The target was bacterial isopentenyl-diphosphate delta-isomerase.

Target sequence: MIDERERVILVTETDTEIGDAPKLEAHRTGALHRAFSVFLLDCDGRVLLQRRATGKYHSPGLWSNTCCGHPRPGERTNDAARRRLREEMGIDCELSHASSFVYRADLEGELVEHELDHVFVGLTSDLPLHDSAEVSECRWIEVDELREWLRREPMAFTAWFALAFEEAAKHDAFSAA

Starting minibinder sequence: MTEEERQQRKDVRFQRLIIFLVRNNKKVFPMIVKVLRKRAKRRPAAKRAIEETIKILEEIVNQ

Modelled complex:
């Protein structure tokens, strides 16, 4: 269920803030808004994935990066990413900004995801304590195994996952070479 | 590729990630050291390489 009070930050493709809007309205109109994606690794270099809960309003039951979401008006993107990581996965972790990309996809129910997505990467020794209302399952996976799984079963992942992962993979730890 | 060569590639990739994270955000340094020390306990053979990595990170943080 979407919290009708939740607002997102509207932006240009260069991340200039131009306003804010109710989250649902931004998703109905396809207005470009600020977002983040987090990829956490453990001390063995495995990536933490989440499987979205079945009650999520879009992409239920699909695999995704460690967490993602939207900064609130007035909230720094790094702070929002840490807040959601704590809320969904029970992990508090310093994050490093890797890159950003614009992403657009049609979703169920006549909704549109249109985001300037800031990709963050982090390293943790903590085990997740996920919120079962948001996340149905967690999985640590080797980067090379993840690439093969994504290639074989792209439909098992959220629409944004491959793009976000490619942006994170610009860093050597995720690279194929 | 042997198992040892595969592990060496993973170790190099992990070291590069660690250096990137600290360069990008020095505030991660204490947590990174904690992770590296945990890794050294699980893999005693890698302990010296991990200590060398910590020294590299200290140089980055102290610049």
């Amino acid at each position: 269920m979407i919290d009708e009070r939740e607002r997102v930050i509207l932006v240009t493709e260069t991340d200039t803030e131009i306003g804010d809007a109710p989250k649902l309205e931004a998703h109905r109109t396809g207005a470009l808004h600020r977002a983040f994606s987090v990829f956490l690794l453990d001390c063995d270099g495995r990536v933490l994935l989440q499987r979205r809960a079945t009650g999520k309003y879009h992409s239920p039951g699909l695999w995704s990066n460690t967490c993602c979401g939207h900064p609130r008006p007035g909230e720094r993107t790094n702070d929002a990413a840490r807040r959601r990581l704590r809320e969904e996965m029970g992990i508090d972790c310093e994050l490093s900004h890797a890159s950003s990309f614009v992403y657009r996809a049609d979703l169920e129910g006549e909704l549109v995801e249109h985001e300037l997505d800031h990709v963050f990467v982090g390293l943790t020794s903590d085990l997740p304590l996920h919120d079962s209302a948001e996340v149905s399952e967690c999985r640590w996976i080797e980067v090379d195994e993840l690439r093969e799984w994504l290639r074989r079963e792209p439909m098992a992942f959220t629409a944004w996952f491959a793009l976000a992962f490619e942006e994170a993979a610009k860093h050597d730890a995720f690279s194929a070479a | 590729m042997t198992e040892e060569e595969r592990q060496q590639r993973k170790d190099v990739r992990f070291q590069r990630l660690i250096i990137f994270l600290v360069r990008n955000n020095k505030k991660v340094f204490p947590m990174i050291v904690k992770v590296l020390r945990k890794r050294a306990k699980r893999r005693p053979a890698a302990k010296r390489a991990i200590e060398e990595t910590i020294k590299i990170l200290e140089e980055i943080v102290n610049q």

All structures and binding effects here were predicted, and experiments might show something different.

## Trial 1: Asn24 to Phe

Binder Asn24, in the first helix, lay against target Ser96 and hydrogen-bonded to the backbone of His97. Changing it to Phe brought a large predicted loss. The variant had no reliable placement on the target, perhaps because the bulky ring could not replace the amide's hydrogen bond.

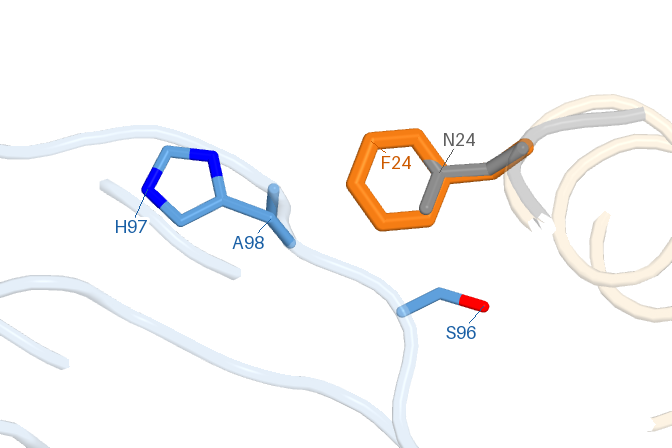
Asn24 to Phe overlaid on the earlier pose, with the old side chain gray, the new one orange, and target Ser96, His97 and Ala98 blue. In every panel, a dashed line is a polar contact in that particular model; the description keeps to bonds found in a majority of the models.

## Trial 2: Leu17 to Ile

Leu17, in the binder's first helix, touched target Leu41 and Ala173. With Ile there, predicted binding was about the same, and the starting design remained the running best. Ile kept both contacts, suggesting that this nonpolar patch accepted either branching pattern.

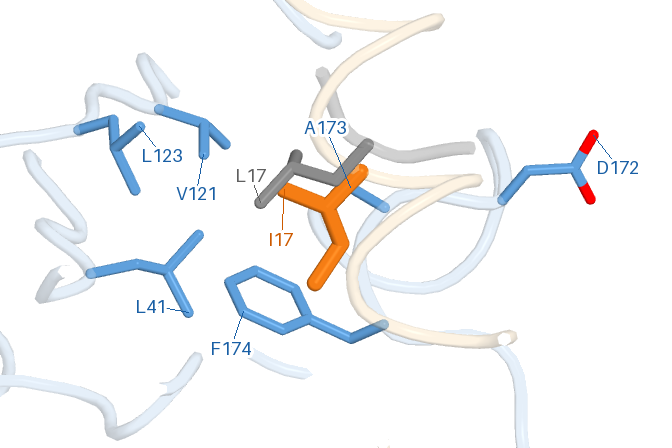
Leu17 to Ile, near target Leu41, Val121, Leu123 and Ala173.

## Trial 3: Val35 to Trp

Val35, in the binder's second helix, rested against target Cys43. Replacing it with Trp was expected to reduce affinity. The new contacts were uncertain, but the indole may have been too large for the space.

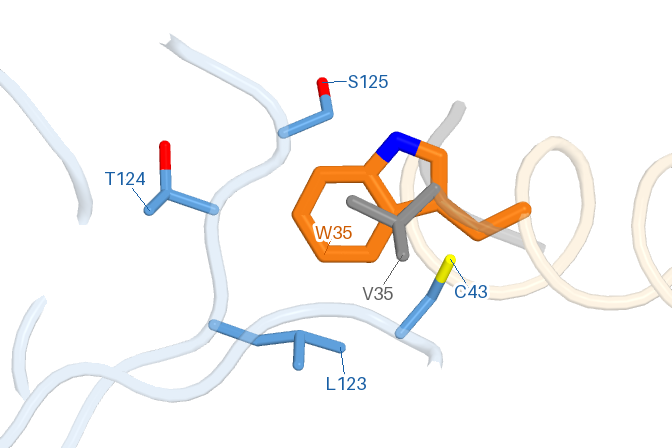
Val35 to Trp, near target Cys43, Leu123 and Thr124.

## Trial 4: Phe14 to Glu

Binder Phe14, in the first helix, covered target Cys43, Gly45 and Leu123. The Glu variant was predicted to bind far more weakly. No dependable complex emerged, probably because a charge was costly to bury against this largely nonpolar surface.

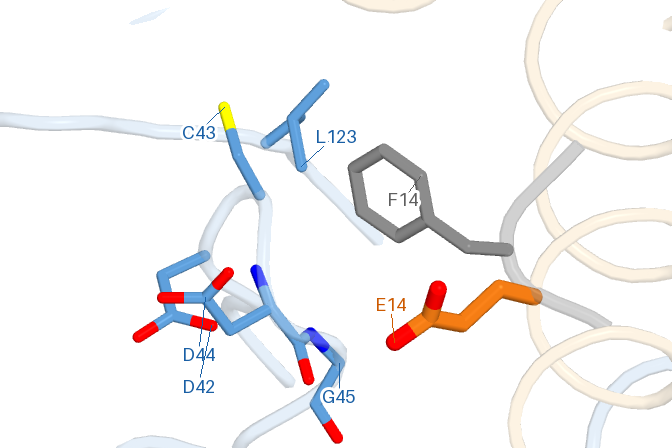
Phe14 to Glu, near target Cys43, Asp44, Gly45 and Leu123.

## Trial 5: Leu21 to Ser

Leu21, in the binder's first helix, packed against target Val121 and Leu123 while its backbone hydrogen-bonded to Ser96. The change to Ser was computed to be unfavorable and left the binder's position unclear. Ser could still offer the backbone bond, so lost hydrophobic packing was the likelier cause.

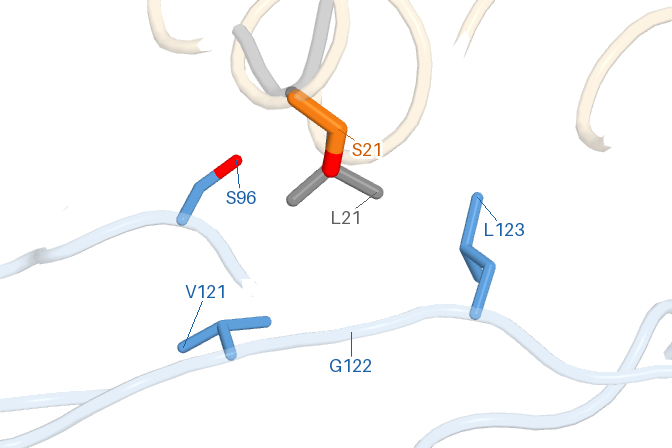
Leu21 to Ser, near target Ser96, Val121 and Leu123.

## Trial 6: Val35 to Asp

Binder Val35, the neighbor of target Cys43, was next changed to Asp. This was predicted to diminish binding. Its contacts could not be assigned with confidence, but a carboxylate would probably have shed water here without finding a compensating partner.

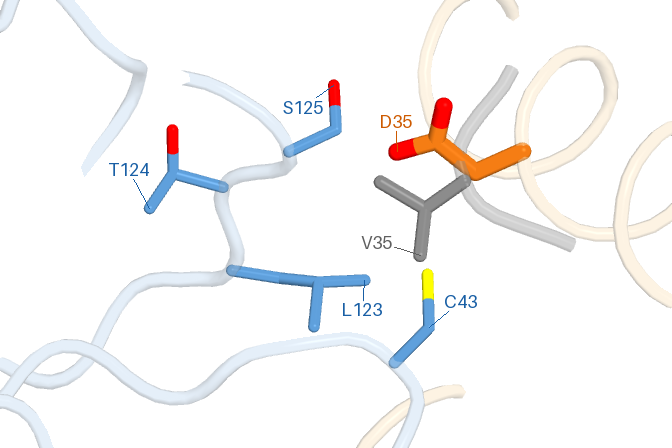
Val35 to Asp, near target Cys43, Leu123 and Thr124.

## Trial 7: Arg39 to Leu

Arg39, in the binder's second helix, hydrogen-bonded to the backbone of target Cys43. Changing it to Leu was computed to be neutral and was not carried forward. Leu leaned on Cys43 instead, so nonpolar contact may have offset the missing bond.

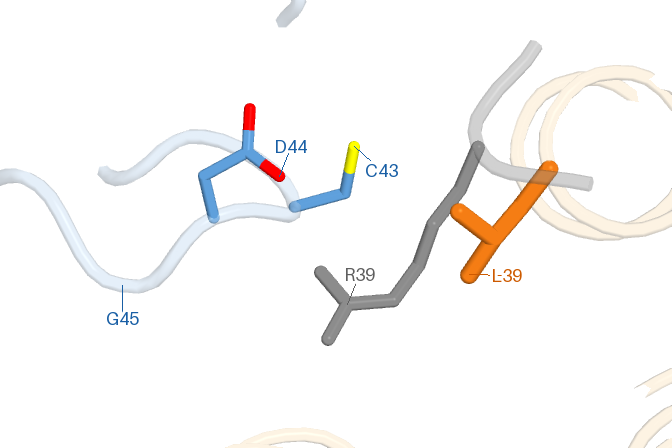
Arg39 to Leu, near target Cys43, Asp44 and Gly45.

## Trial 8: Asn24 to Met

Met replaced binder Asn24, which contacted target Ser96 and the His97 backbone. The change was expected to reduce affinity sharply, and no trustworthy arrangement was found. Since flexible Met fared as poorly as rigid Phe, the small polar amide seemed to be what mattered.

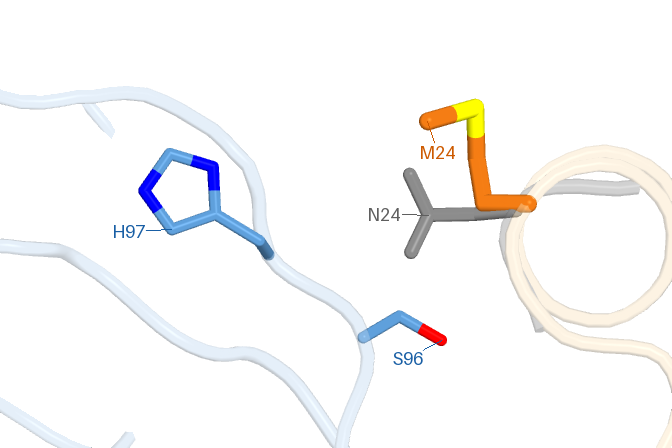
Asn24 to Met overlaid on the earlier pose, near target Ser96 and His97.

## Trial 9: Asn25 to Tyr

Asn25, in the loop between the binder's first two helices, hydrogen-bonded to the backbone of target Leu95. Tyr at this position was computed to be highly unfavorable. The binding geometry became uncertain, possibly because Tyr held its polar group too far out to make the same bond.

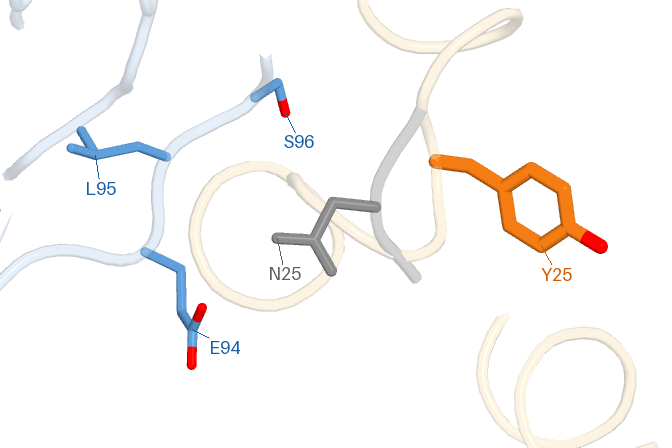
Asn25 to Tyr overlaid on the earlier pose, near target Glu94, Leu95 and Ser96.

## Trial 10: Phe14 to Asn

Binder Phe14, still against target Cys43, Gly45 and Leu123, was changed to Asn. The result was a predicted loss, though a smaller one than with Glu. Neither variant had a well-defined pose, but together they suggested that polarity suited this patch poorly and negative charge even less.

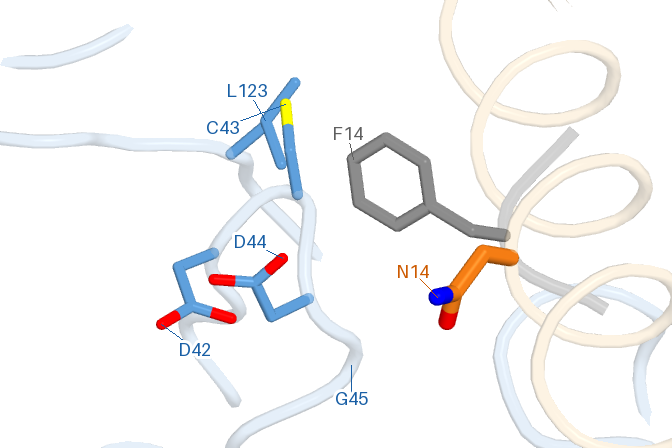
Phe14 to Asn, near target Cys43, Gly45 and Leu123.

## Trial 11: Ile18 to Ala

Ile18, in the binder's first helix, touched target Leu123. Shortening it to Ala produced a large predicted gain, and this variant became the running best.

Ala18 made no consistent contact with the target. Elsewhere, binder Phe20 reached target Val121 and binder Asn25 reached target Ser96, while binder Arg16 lost its salt bridge to target Asp172. Ile may have crowded the interface, so that removing its bulk let neighboring residues settle more comfortably.

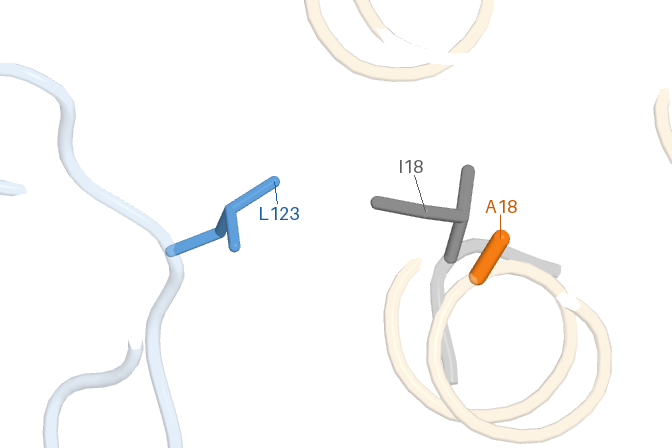
Ile18 to Ala, near target Leu123.

## Trial 12: Arg16 to Lys

In the Ala18 design, binder Arg16 of the first helix still lay against target Asp172. Swapping it for Lys left expected affinity essentially unchanged, so Arg stayed. Lys touched the same residue, as seemed reasonable for another long, positive side chain.

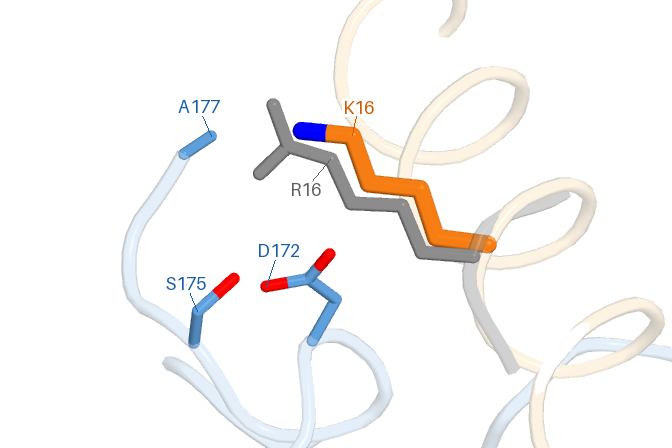
Arg16 to Lys, near target Asp172, Ser175 and Ala177.

## Trial 13: Arg39 to Tyr

Binder Arg39, with its hydrogen bond to the target's Cys43 backbone, was changed to Tyr. The variant was predicted to bind about as well as the running best and was set aside. Like Leu earlier, Tyr packed against Cys43, which pointed to a tolerant position.

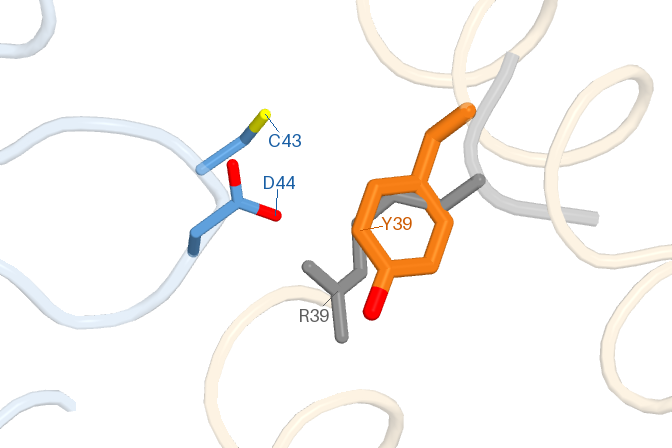
Arg39 to Tyr, near target Cys43 and Asp44.

## Trial 14: Asn25 to Met

Binder Asn25 now hydrogen-bonded to target Glu94 and the Leu95 backbone, and also touched Ser96. Replacing it with Met was predicted to diminish binding greatly. No clear binding mode remained. As with Tyr, the likely cost was losing a short amide that could bond to this target loop.

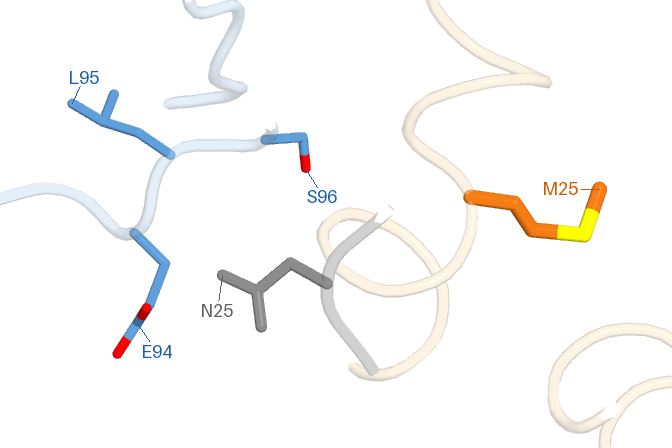
Asn25 to Met overlaid on the earlier pose, near target Glu94, Leu95 and Ser96.

## Trial 15: Phe14 to Leu

In the running best, binder Phe14 contacted target Cys43 and Leu123. Changing it to Leu was expected to enhance affinity, and Leu14 was carried forward alongside Ala18.

Leu kept both contacts. Binder Leu17 added packing against target Leu123, and binder Leu21 against target Ser96 and Gly122, although some contacts were lost, including the bond from binder Asn25 to target Glu94. Unlike Glu and Asn, Leu preserved the nonpolar surface, and being smaller than Phe it may have let the helix fit more snugly.

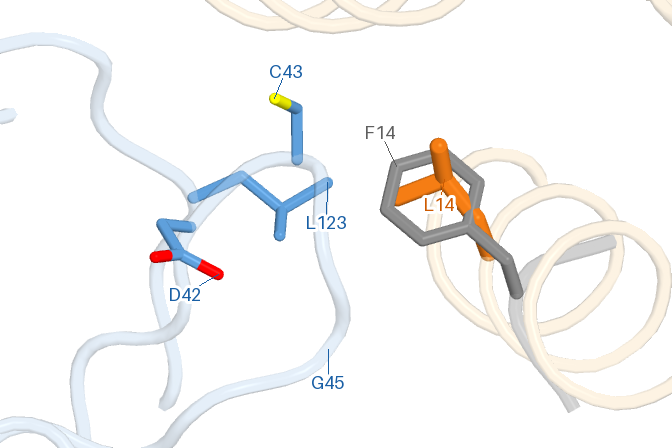
Phe14 to Leu, near target Cys43, Gly45 and Leu123.

## Trial 16: Lys10 to Gln

Lys10, in the binder's first helix, formed a salt bridge with target Glu142. Gln there gave no clear predicted gain or loss, and the running best kept Lys. Gln only grazed target Asp44 and Gly45, so the bridge apparently contributed little.

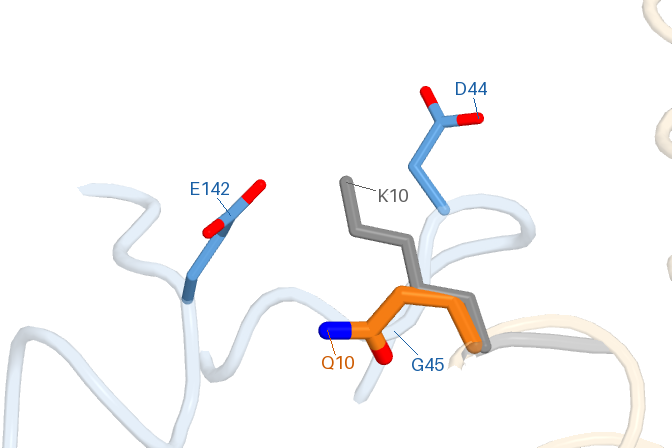
Lys10 to Gln, near target Asp44, Gly45 and Glu142.

## Trial 17: Met31 to Gln

Met31, in the binder's second helix, sat against target Thr124 in the running best. The change to Gln was predicted to boost binding and was kept. Gln touched target Cys93 and hydrogen-bonded to the backbones of Glu94 and Leu123. With a reach similar to Met's, it probably satisfied backbone groups that Met could not.

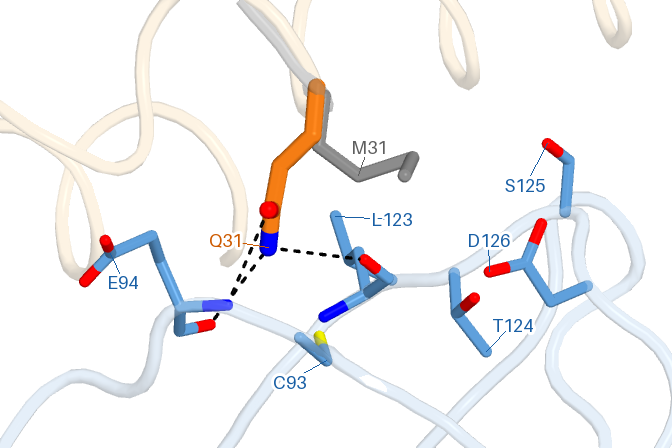
Met31 to Gln, near target Cys93, Glu94, Leu123 and Thr124.

## The overall best and what the predictions favored

The best design combined Ile18 to Ala, Phe14 to Leu and Met31 to Gln, and was predicted to bind far more tightly than the start.

Final sequence: MTEEERQQRKDVRLQRLAIFLVRNNKKVFPQIVKVLRKRAKRRPAAKRAIEETIKILEEIVNQ

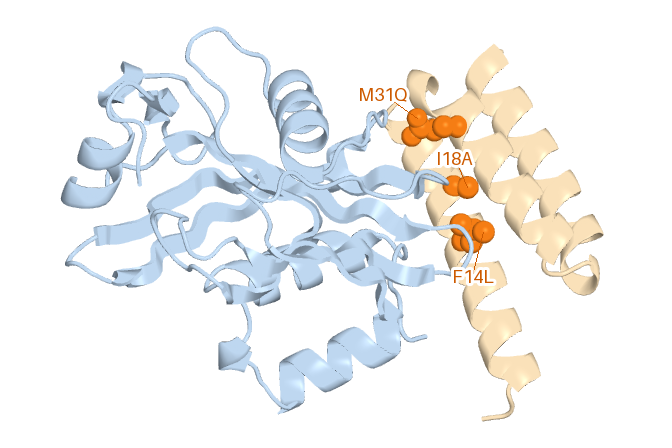
The final complex, with the target pale blue, the binder pale orange, and the changed side chains Leu14, Ala18 and Gln31 as orange spheres.

The predictions favored a closely fitted hydrophobic center over target Leu41, Cys43, Val121 and Leu123. The binder supplied it with Leu at 14 and 21, Leu or Ile at 17, and Val at 35. More bulk was no guarantee of improvement: Ala outperformed Ile at 18, and Leu outperformed Phe at 14.

Beside that center, they favored amides along the target backbone from Glu94 to His97, namely binder Asn24, Asn25 and Gln31. Asn24 tolerated neither replacement tried, although it showed no steady target contact in the final complex. The charged binder positions 10, 16 and 39 accepted the changes tested with little predicted effect.

The choices to avoid in the binder were polar or acidic residues at 14, a small polar residue at 21, great bulk or negative charge at 35, and larger, mostly nonpolar side chains in place of Asn24 or Asn25.